Researcher: The binder covers a mostly helical surface of a DUF7660 domain-containing protein from Chitinibacteraceae, where aliphatic and aromatic side chains lie among polar ones.

The target sequence is: MTTEAQTGSAPVGTLYELLQNVTDATSFLIFAHALQQDHAQRGEHWSAQNIADYLAAALDWADSTHLGKTQGLNDAPPWKRFAMFLYYGRSYP

The starting binder, an 87-residue minibinder, is: MSRRERRRRLILLFLSRLREILREEPDASREVVAYAIHLLLNMASSPEEREELKEEAKEFFKEGGFDEFDEDEAKEFMKEFIKARKS

Co-folded model of the target and the binder:
């Protein structure tokens, strides 16, 4: 059973689980909404605290991994690669 | 480079990445793109950051042939998307 590691009730799944399920625009929106909620609820715990630091972290991930290619995402849908870009903006490395 | 110049460069690089996704995904809609930008707007720590991204987003939408970027429309779209998902 895939469980959510949250202190309260988890809505659908962990942010990471939603990221893993991204394949198209619809699943991307589900992830993006969860990412926004995480920022609204726990954003003070993100390493990045403004747009510039967030984008710098996301772009560092993209440059370091060639948009996920070094992590086995060569065949991943473009929406998944973009979702990972946004995911790593919160705390990459 | 100044903090303002660095921020603008990062915003433009982000929009460049988003443009690459749009080229690969012909099904992408204006609303999905608008929501991705709205997500970033929520991360602003100052009115300057927020306005800078809004200005670049307007140009990005114009270049992409979309109707003007409208953050309220993006928020309403997501509300309806979530509502439909729970039904």
């Amino acid at each position: 059973m895939t469980t959510e590691a949250q202190t309260g009730s988890a809505p659908v799944g962990t942010l990471y689980e939603l990221l893993q399920n991204v394949t198209d625009a619809t699943s991307f929106l589900i992830f993006a909404h969860a990412l926004q909620q995480d920022h609204a609820q726990r954003g003070e715990h993100w390493s990045a605290q403004n747009i510039a630091d967030y984008l710098a972290a996301a772009l560092d991930w993209a440059d370091s991994t060639h948009l996920g290619k070094t992590q086995g995402l060569n065949d991943a849908p473009p929406w998944k690669r973009f979702a990972m870009f946004l995911y790593y903006g919160r705390s990459y490395p | 480079m100044s903090r303002r110049e660095r921020r603008r460069r990062l915003i433009l690089l982000f929009l460049s990445r988003l443009r690459e996704i749009l080229r690969e995904e012909p099904d992408a809609s204006r609303e999905v793109v608008a929501y991705a930008i709205h997500l970033l707007l929520n991360m602003a720590s100052s009115p300057e950051e927020r306005e800078e991204l809004k200005e670049e987003a307007k140009e990005f939408f114009k270049e992409g042939g979309f109707d003007e970027f409208d953050e309220d429309e993006a928020k309403e779209f997501m509300k309806e998307f979530i509502k439909a998902r729970k039904s």

How do they fit together?

Modeller: The structures and outcomes here all come from computation, so treat them as plausible estimates rather than measurements. Binder helix 1 runs across target A52, L55, L59, P78, W79, F82 and F85. Helix 2 reaches from target L29 to Y54, helix 3 meets target N50 and I51, and helix 4 lies against target T26, L29, I30 and H33. Each round is compared with the baseline, the best design so far.

Researcher: The first round is L53->R, in binder helix 3. What happens?

Modeller: It ranks worse and is dropped. Leucine rests against target I51, and arginine still reaches it, so a missing contact there is not the explanation. A charged side chain may simply be a poorer neighbour for that hydrophobic residue.

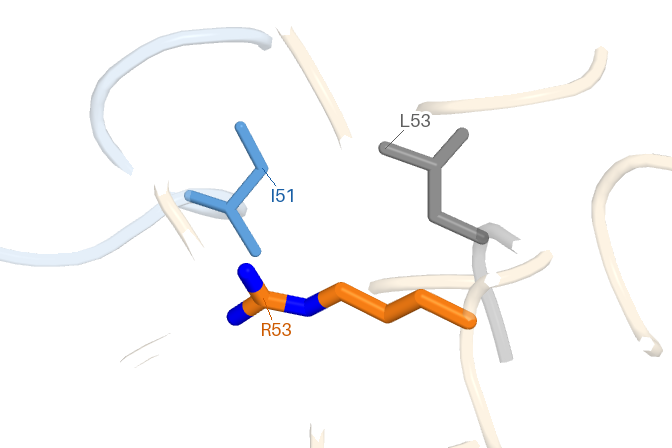
Binder L53->R beside target I51, with the old side chain gray, the new one orange and target residues blue. These views use one predicted model apiece and draw its polar contacts as dashes; the text follows the consensus of the predictions, so the two can differ.

Researcher: What about L10->K, in helix 1?

Modeller: Predicted affinity is about the same, so the baseline stays. Leucine lies across target A52, L55 and A56; lysine keeps these and adds L59, while binder R6 loses its salt bridge to target D53. Lysine's long hydrocarbon stem can probably stand in for leucine.

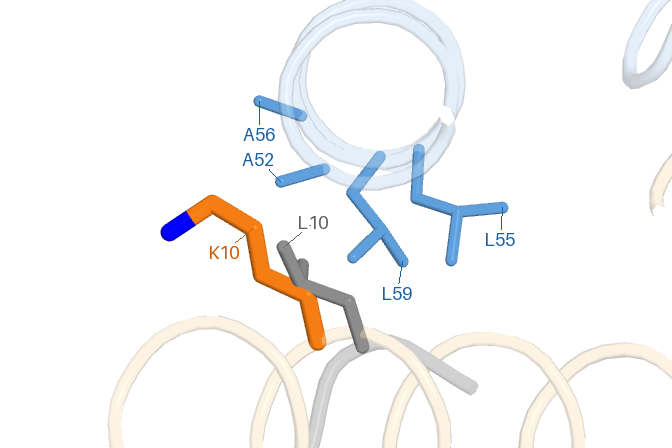
Binder L10->K with target A52, L55, A56 and L59.

Researcher: And Y35->L, in helix 2?

Modeller: The ranking hardly moves, and tyrosine stays. Its ring meets target A32 and H33, whereas leucine touches target L29 instead. One nonpolar contact seems able to replace another here, with no clear need for an aromatic ring.

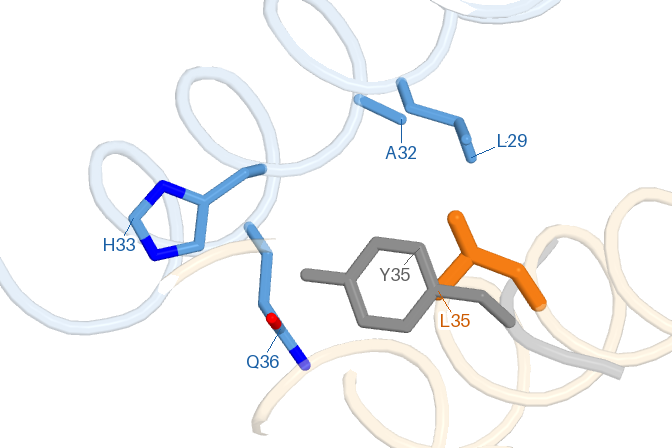
Binder Y35->L with target L29, A32, H33 and Q36.

Researcher: Further along that helix, how does M43->L fare?

Modeller: It ranks level with the baseline and is not kept. Both side chains sit against target H39, W46 and Y54. These rings appear to accept a branched hydrophobic residue as readily as a flexible one of similar size.

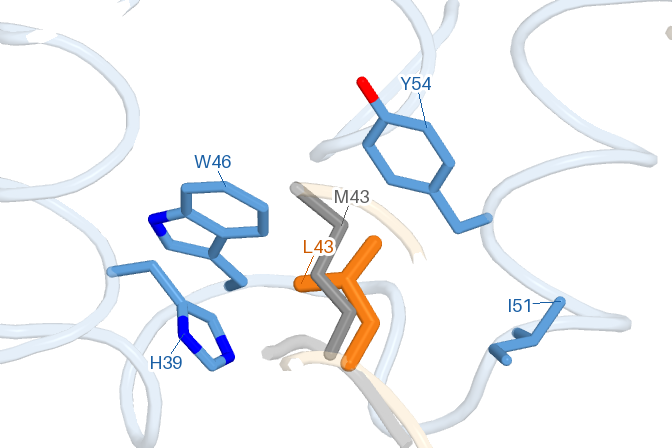
Binder M43->L with target H39, W46, I51 and Y54.

Researcher: What does I82->N do in helix 4?

Modeller: It leaves expected affinity essentially unchanged. Isoleucine leans on target H33, and asparagine keeps that contact while adding a hydrogen bond to it. The bond may only repay the cost of taking polar groups out of water. Isoleucine remains.

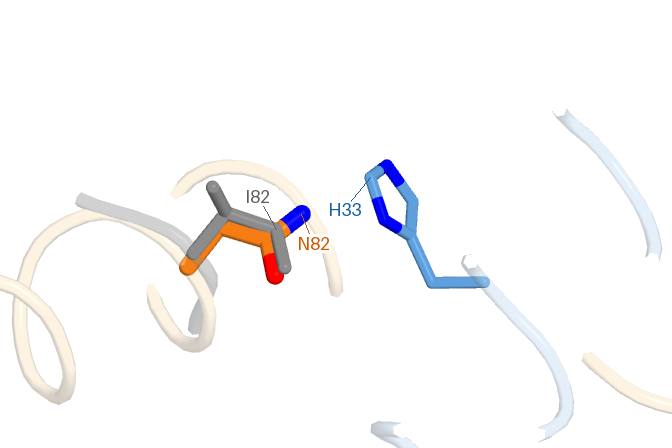
Binder I82->N beside target H33.

Researcher: Back in helix 1, what about I11->V?

Modeller: The two rank about equally, so the baseline holds. Isoleucine only grazes target I51 and L55, while valine settles against L55. Elsewhere, binder E49 loses its contact with target N50 and its hydrogen bond to the backbone of target A52. The rearrangement brings no net benefit.

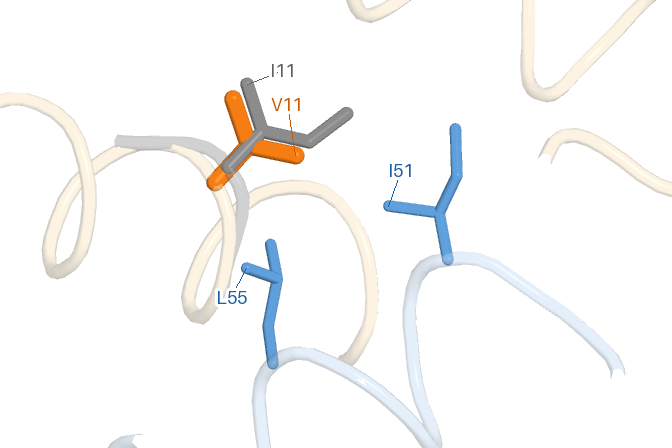
Binder I11->V with target I51 and L55.

Researcher: How does I82->M compare?

Modeller: It makes no real difference to the ranking and is set aside. Methionine lies against target H33 just as isoleucine does, and its extra reach finds no new partner.

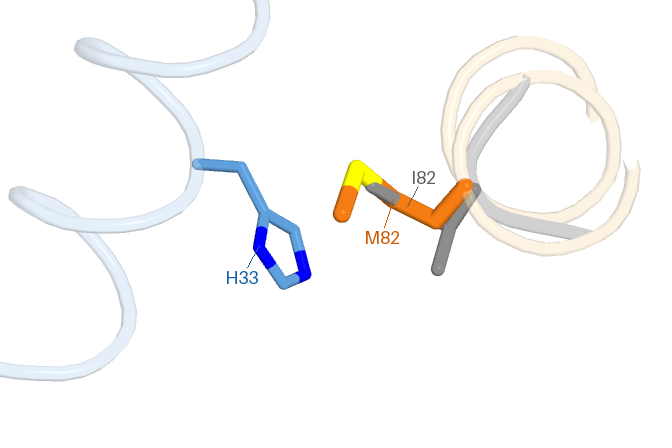
Binder I82->M beside target H33.

Researcher: What about F14->M, in helix 1?

Modeller: That is expected to reduce affinity sharply, so phenylalanine stays. Its ring sits between target L55 and F82. Methionine keeps L55 but trades F82 for F85, and binder L40 and A44 lose contact with target L55 and I51, respectively. I infer that this patch needs the bulk and flat shape of the ring, beyond hydrophobicity alone.

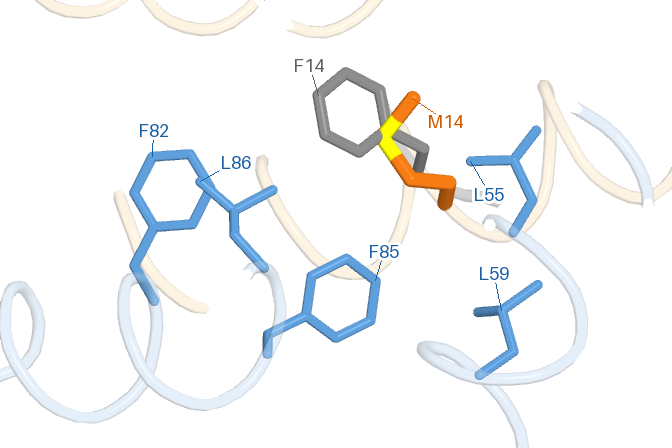
Binder F14->M with target L55, L59, F82, F85 and L86.

Researcher: Suppose helix 4 takes a negative charge, with I82->D?

Modeller: The design ranks much as before, and the baseline is unchanged. Aspartate only brushes target H33, where isoleucine makes fuller contact. That contact presumably contributes little, and the position may be exposed enough to keep a charge in water.

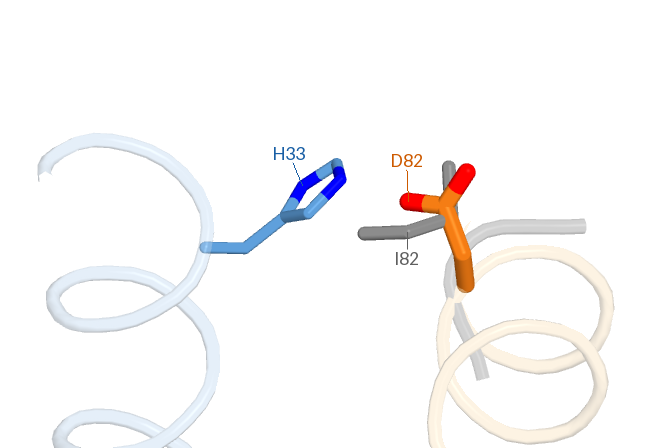
Binder I82->D beside target H33.

Researcher: And a positive charge in helix 2, with L40->K?

Modeller: It ranks far worse and is discarded. Leucine nestles against target Y54 and L55. With lysine, the prediction cannot place the binder reliably, so there are no new contacts to read. A likely cause is the cost of burying a charge in this hydrophobic part of the interface.

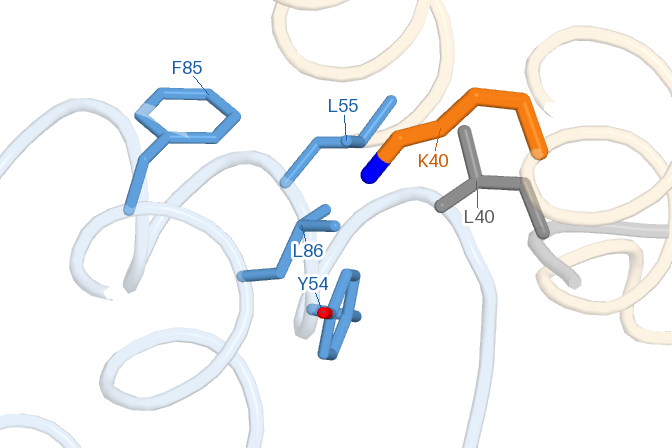
Binder L40->K laid onto the baseline's pose, with target Y54, L55, F85 and L86.

Researcher: What does A44->L do in the loop after helix 2?

Modeller: Expected affinity stays about where it is, and alanine is retained. Alanine touches just target I51. Leucine also reaches target H39, Q49, N50 and Y54, and its backbone forms a hydrogen bond with that of I51. However, binder R6, R7 and F14 lose contacts with target D53, A52 and F82, respectively, so the local gain may be offset along helix 1.

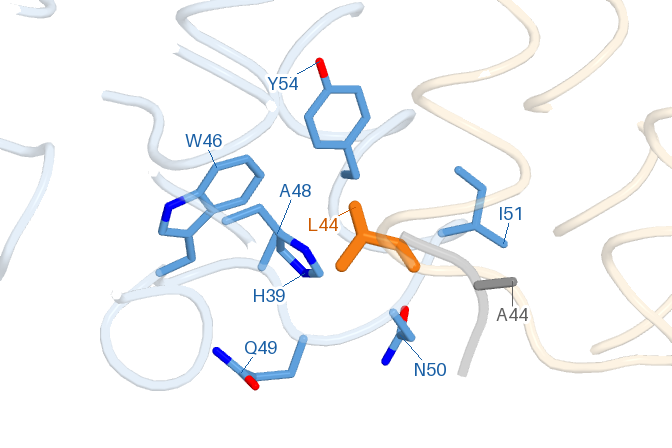
Binder A44->L with target H39, W46, A48, Q49, N50, I51 and Y54.

Researcher: How about I82->L?

Modeller: It ranks alongside the baseline, which stands. Leucine makes the same contact with target H33 as isoleucine. With asparagine, methionine and aspartate also neutral, this binder position looks indifferent to side-chain chemistry.

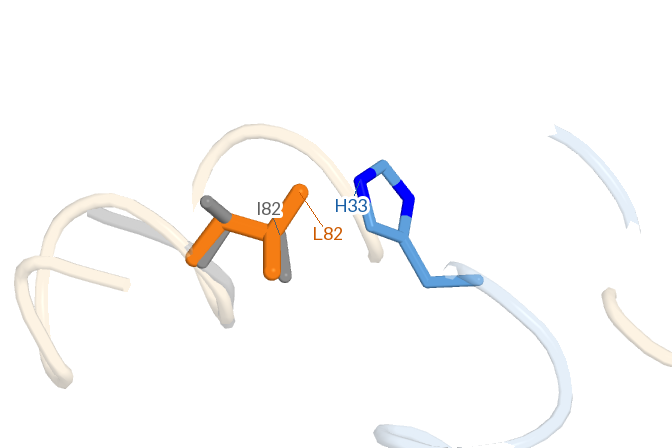
Binder I82->L beside target H33.

Researcher: What comes of N42->S, in helix 2?

Modeller: This substitution ranks better and becomes the new baseline. Asparagine and serine both only skim target Q36 and H39, and the other change is that binder L39 loses contact with target A32. The contacts do not explain the gain. A smaller polar residue might fit this margin more easily, but that is a guess.

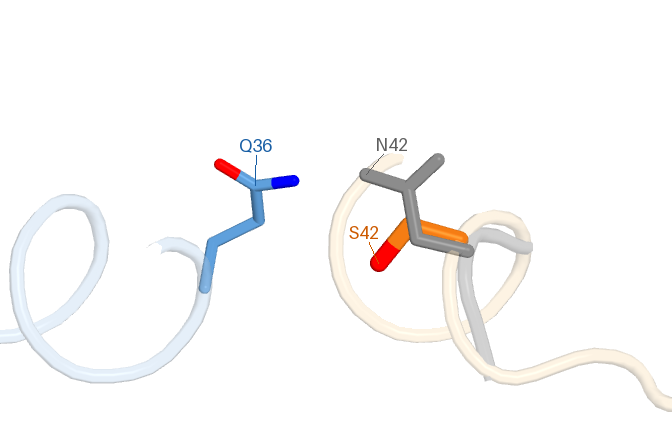
Binder N42->S beside target Q36.

Researcher: With S42 in place, what about R17->M in helix 1?

Modeller: No appreciable change in affinity is expected, so arginine stays. In this baseline it forms a salt bridge with target D63 and lies against target F85. Methionine keeps only the F85 contact, while binder Y35 and H38 gain hydrogen bonds to target Q36. The salt bridge seems dispensable, although those bonds could be compensating.

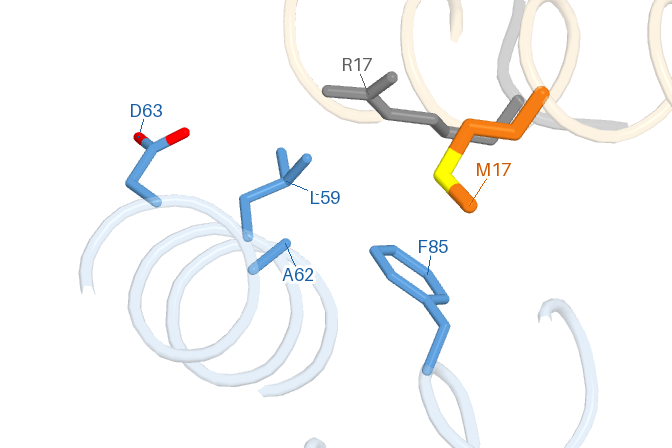
Binder R17->M with target L59, A62, D63 and F85.

Researcher: And R85->Q, near the end of helix 4?

Modeller: Its ranking is about even with the baseline, and it is not adopted. Arginine rests on target I30, whereas the shorter glutamine makes only glancing contact with target T26 and I30. The same hydrogen bonds to target Q36 appear. Neither length nor charge seems critical at this edge.

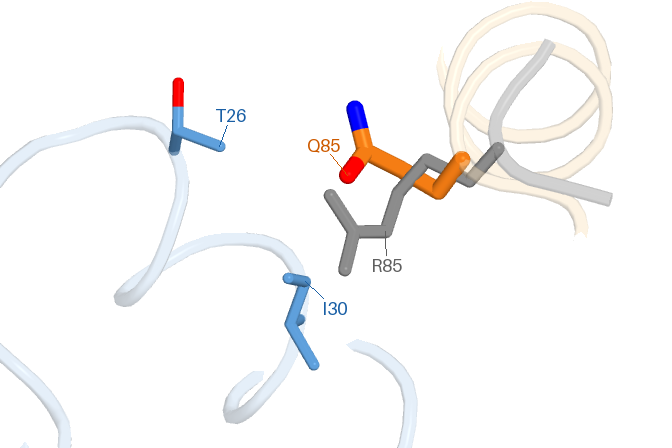
Binder R85->Q with target T26 and I30.

Researcher: How does I21->V fare in helix 1?

Modeller: It is expected to enhance affinity, and it joins S42 in the baseline. Valine keeps isoleucine's contacts with target P78, W79 and F82. Binder L18 now reaches target W79, and binder R17 meets target L59 while giving up its salt bridge to D63. Binder F14 and V32 lose touch with target F85 and F28, respectively. Removing a methyl group may let the helix seat more comfortably against these rigid rings.

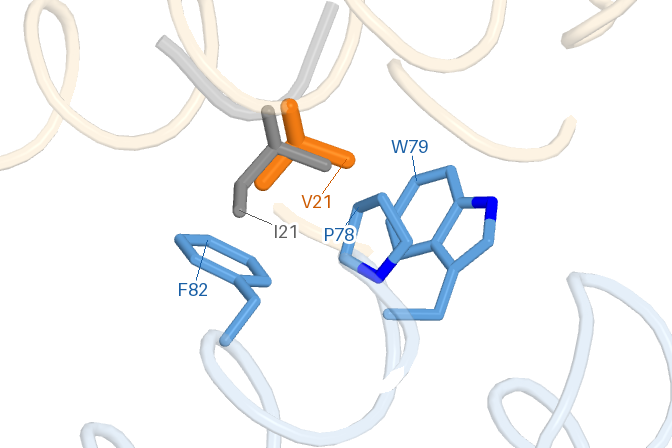
Binder I21->V with target P78, W79 and F82.

Researcher: What about F14->P on that baseline?

Modeller: It ranks far worse and is rejected. Like methionine, proline keeps target L55 and exchanges F82 for F85. Binder R6, R7 and R17 also lose contacts with target D53, A52 and L59, respectively. Both replacements remove the large ring, the likely shared cause, and proline may bend the helix too. The F82 contact alone cannot account for it, since some neutral rounds lose that as well.

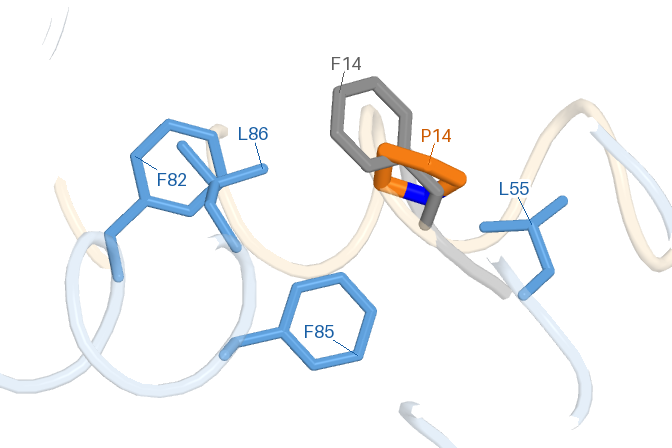
Binder F14->P with target L55, F82, F85 and L86.

Researcher: Which design comes out best overall?

Modeller: The one carrying N42->S and I21->V. It ranks far better than the starting binder, and its interface is predicted with confidence.

Its sequence is: MSRRERRRRLILLFLSRLREVLREEPDASREVVAYAIHLLLSMASSPEEREELKEEAKEFFKEGGFDEFDEDEAKEFMKEFIKARKS

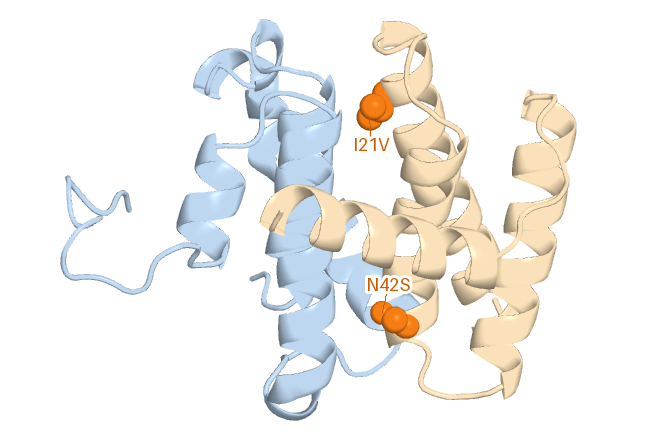
The whole final complex, with the target pale blue, the binder pale orange and the substituted side chains, V21 and S42, as orange spheres.

Researcher: So what does this target want from a binder?

Modeller: The predictions favor a hydrophobic centre around target Y54, L55 and F82, carried by an aromatic ring at binder position 14 and leucine at 40. They also favor leucine over arginine at binder position 53, next to target I51. Two places prefer something smaller: valine at binder position 21, against target P78, W79 and F82, and serine at 42, near target Q36 and H39.

Binder positions 10, 11, 17, 35, 43, 44 and 85 tolerate the alternatives tried, and 82 accepts hydrophobic, polar or acidic residues. Extra contacts or hydrogen bonds there do not by themselves improve predicted affinity. The changes to avoid are replacing binder F14 with methionine or proline and putting a positive charge at binder position 40 or 53.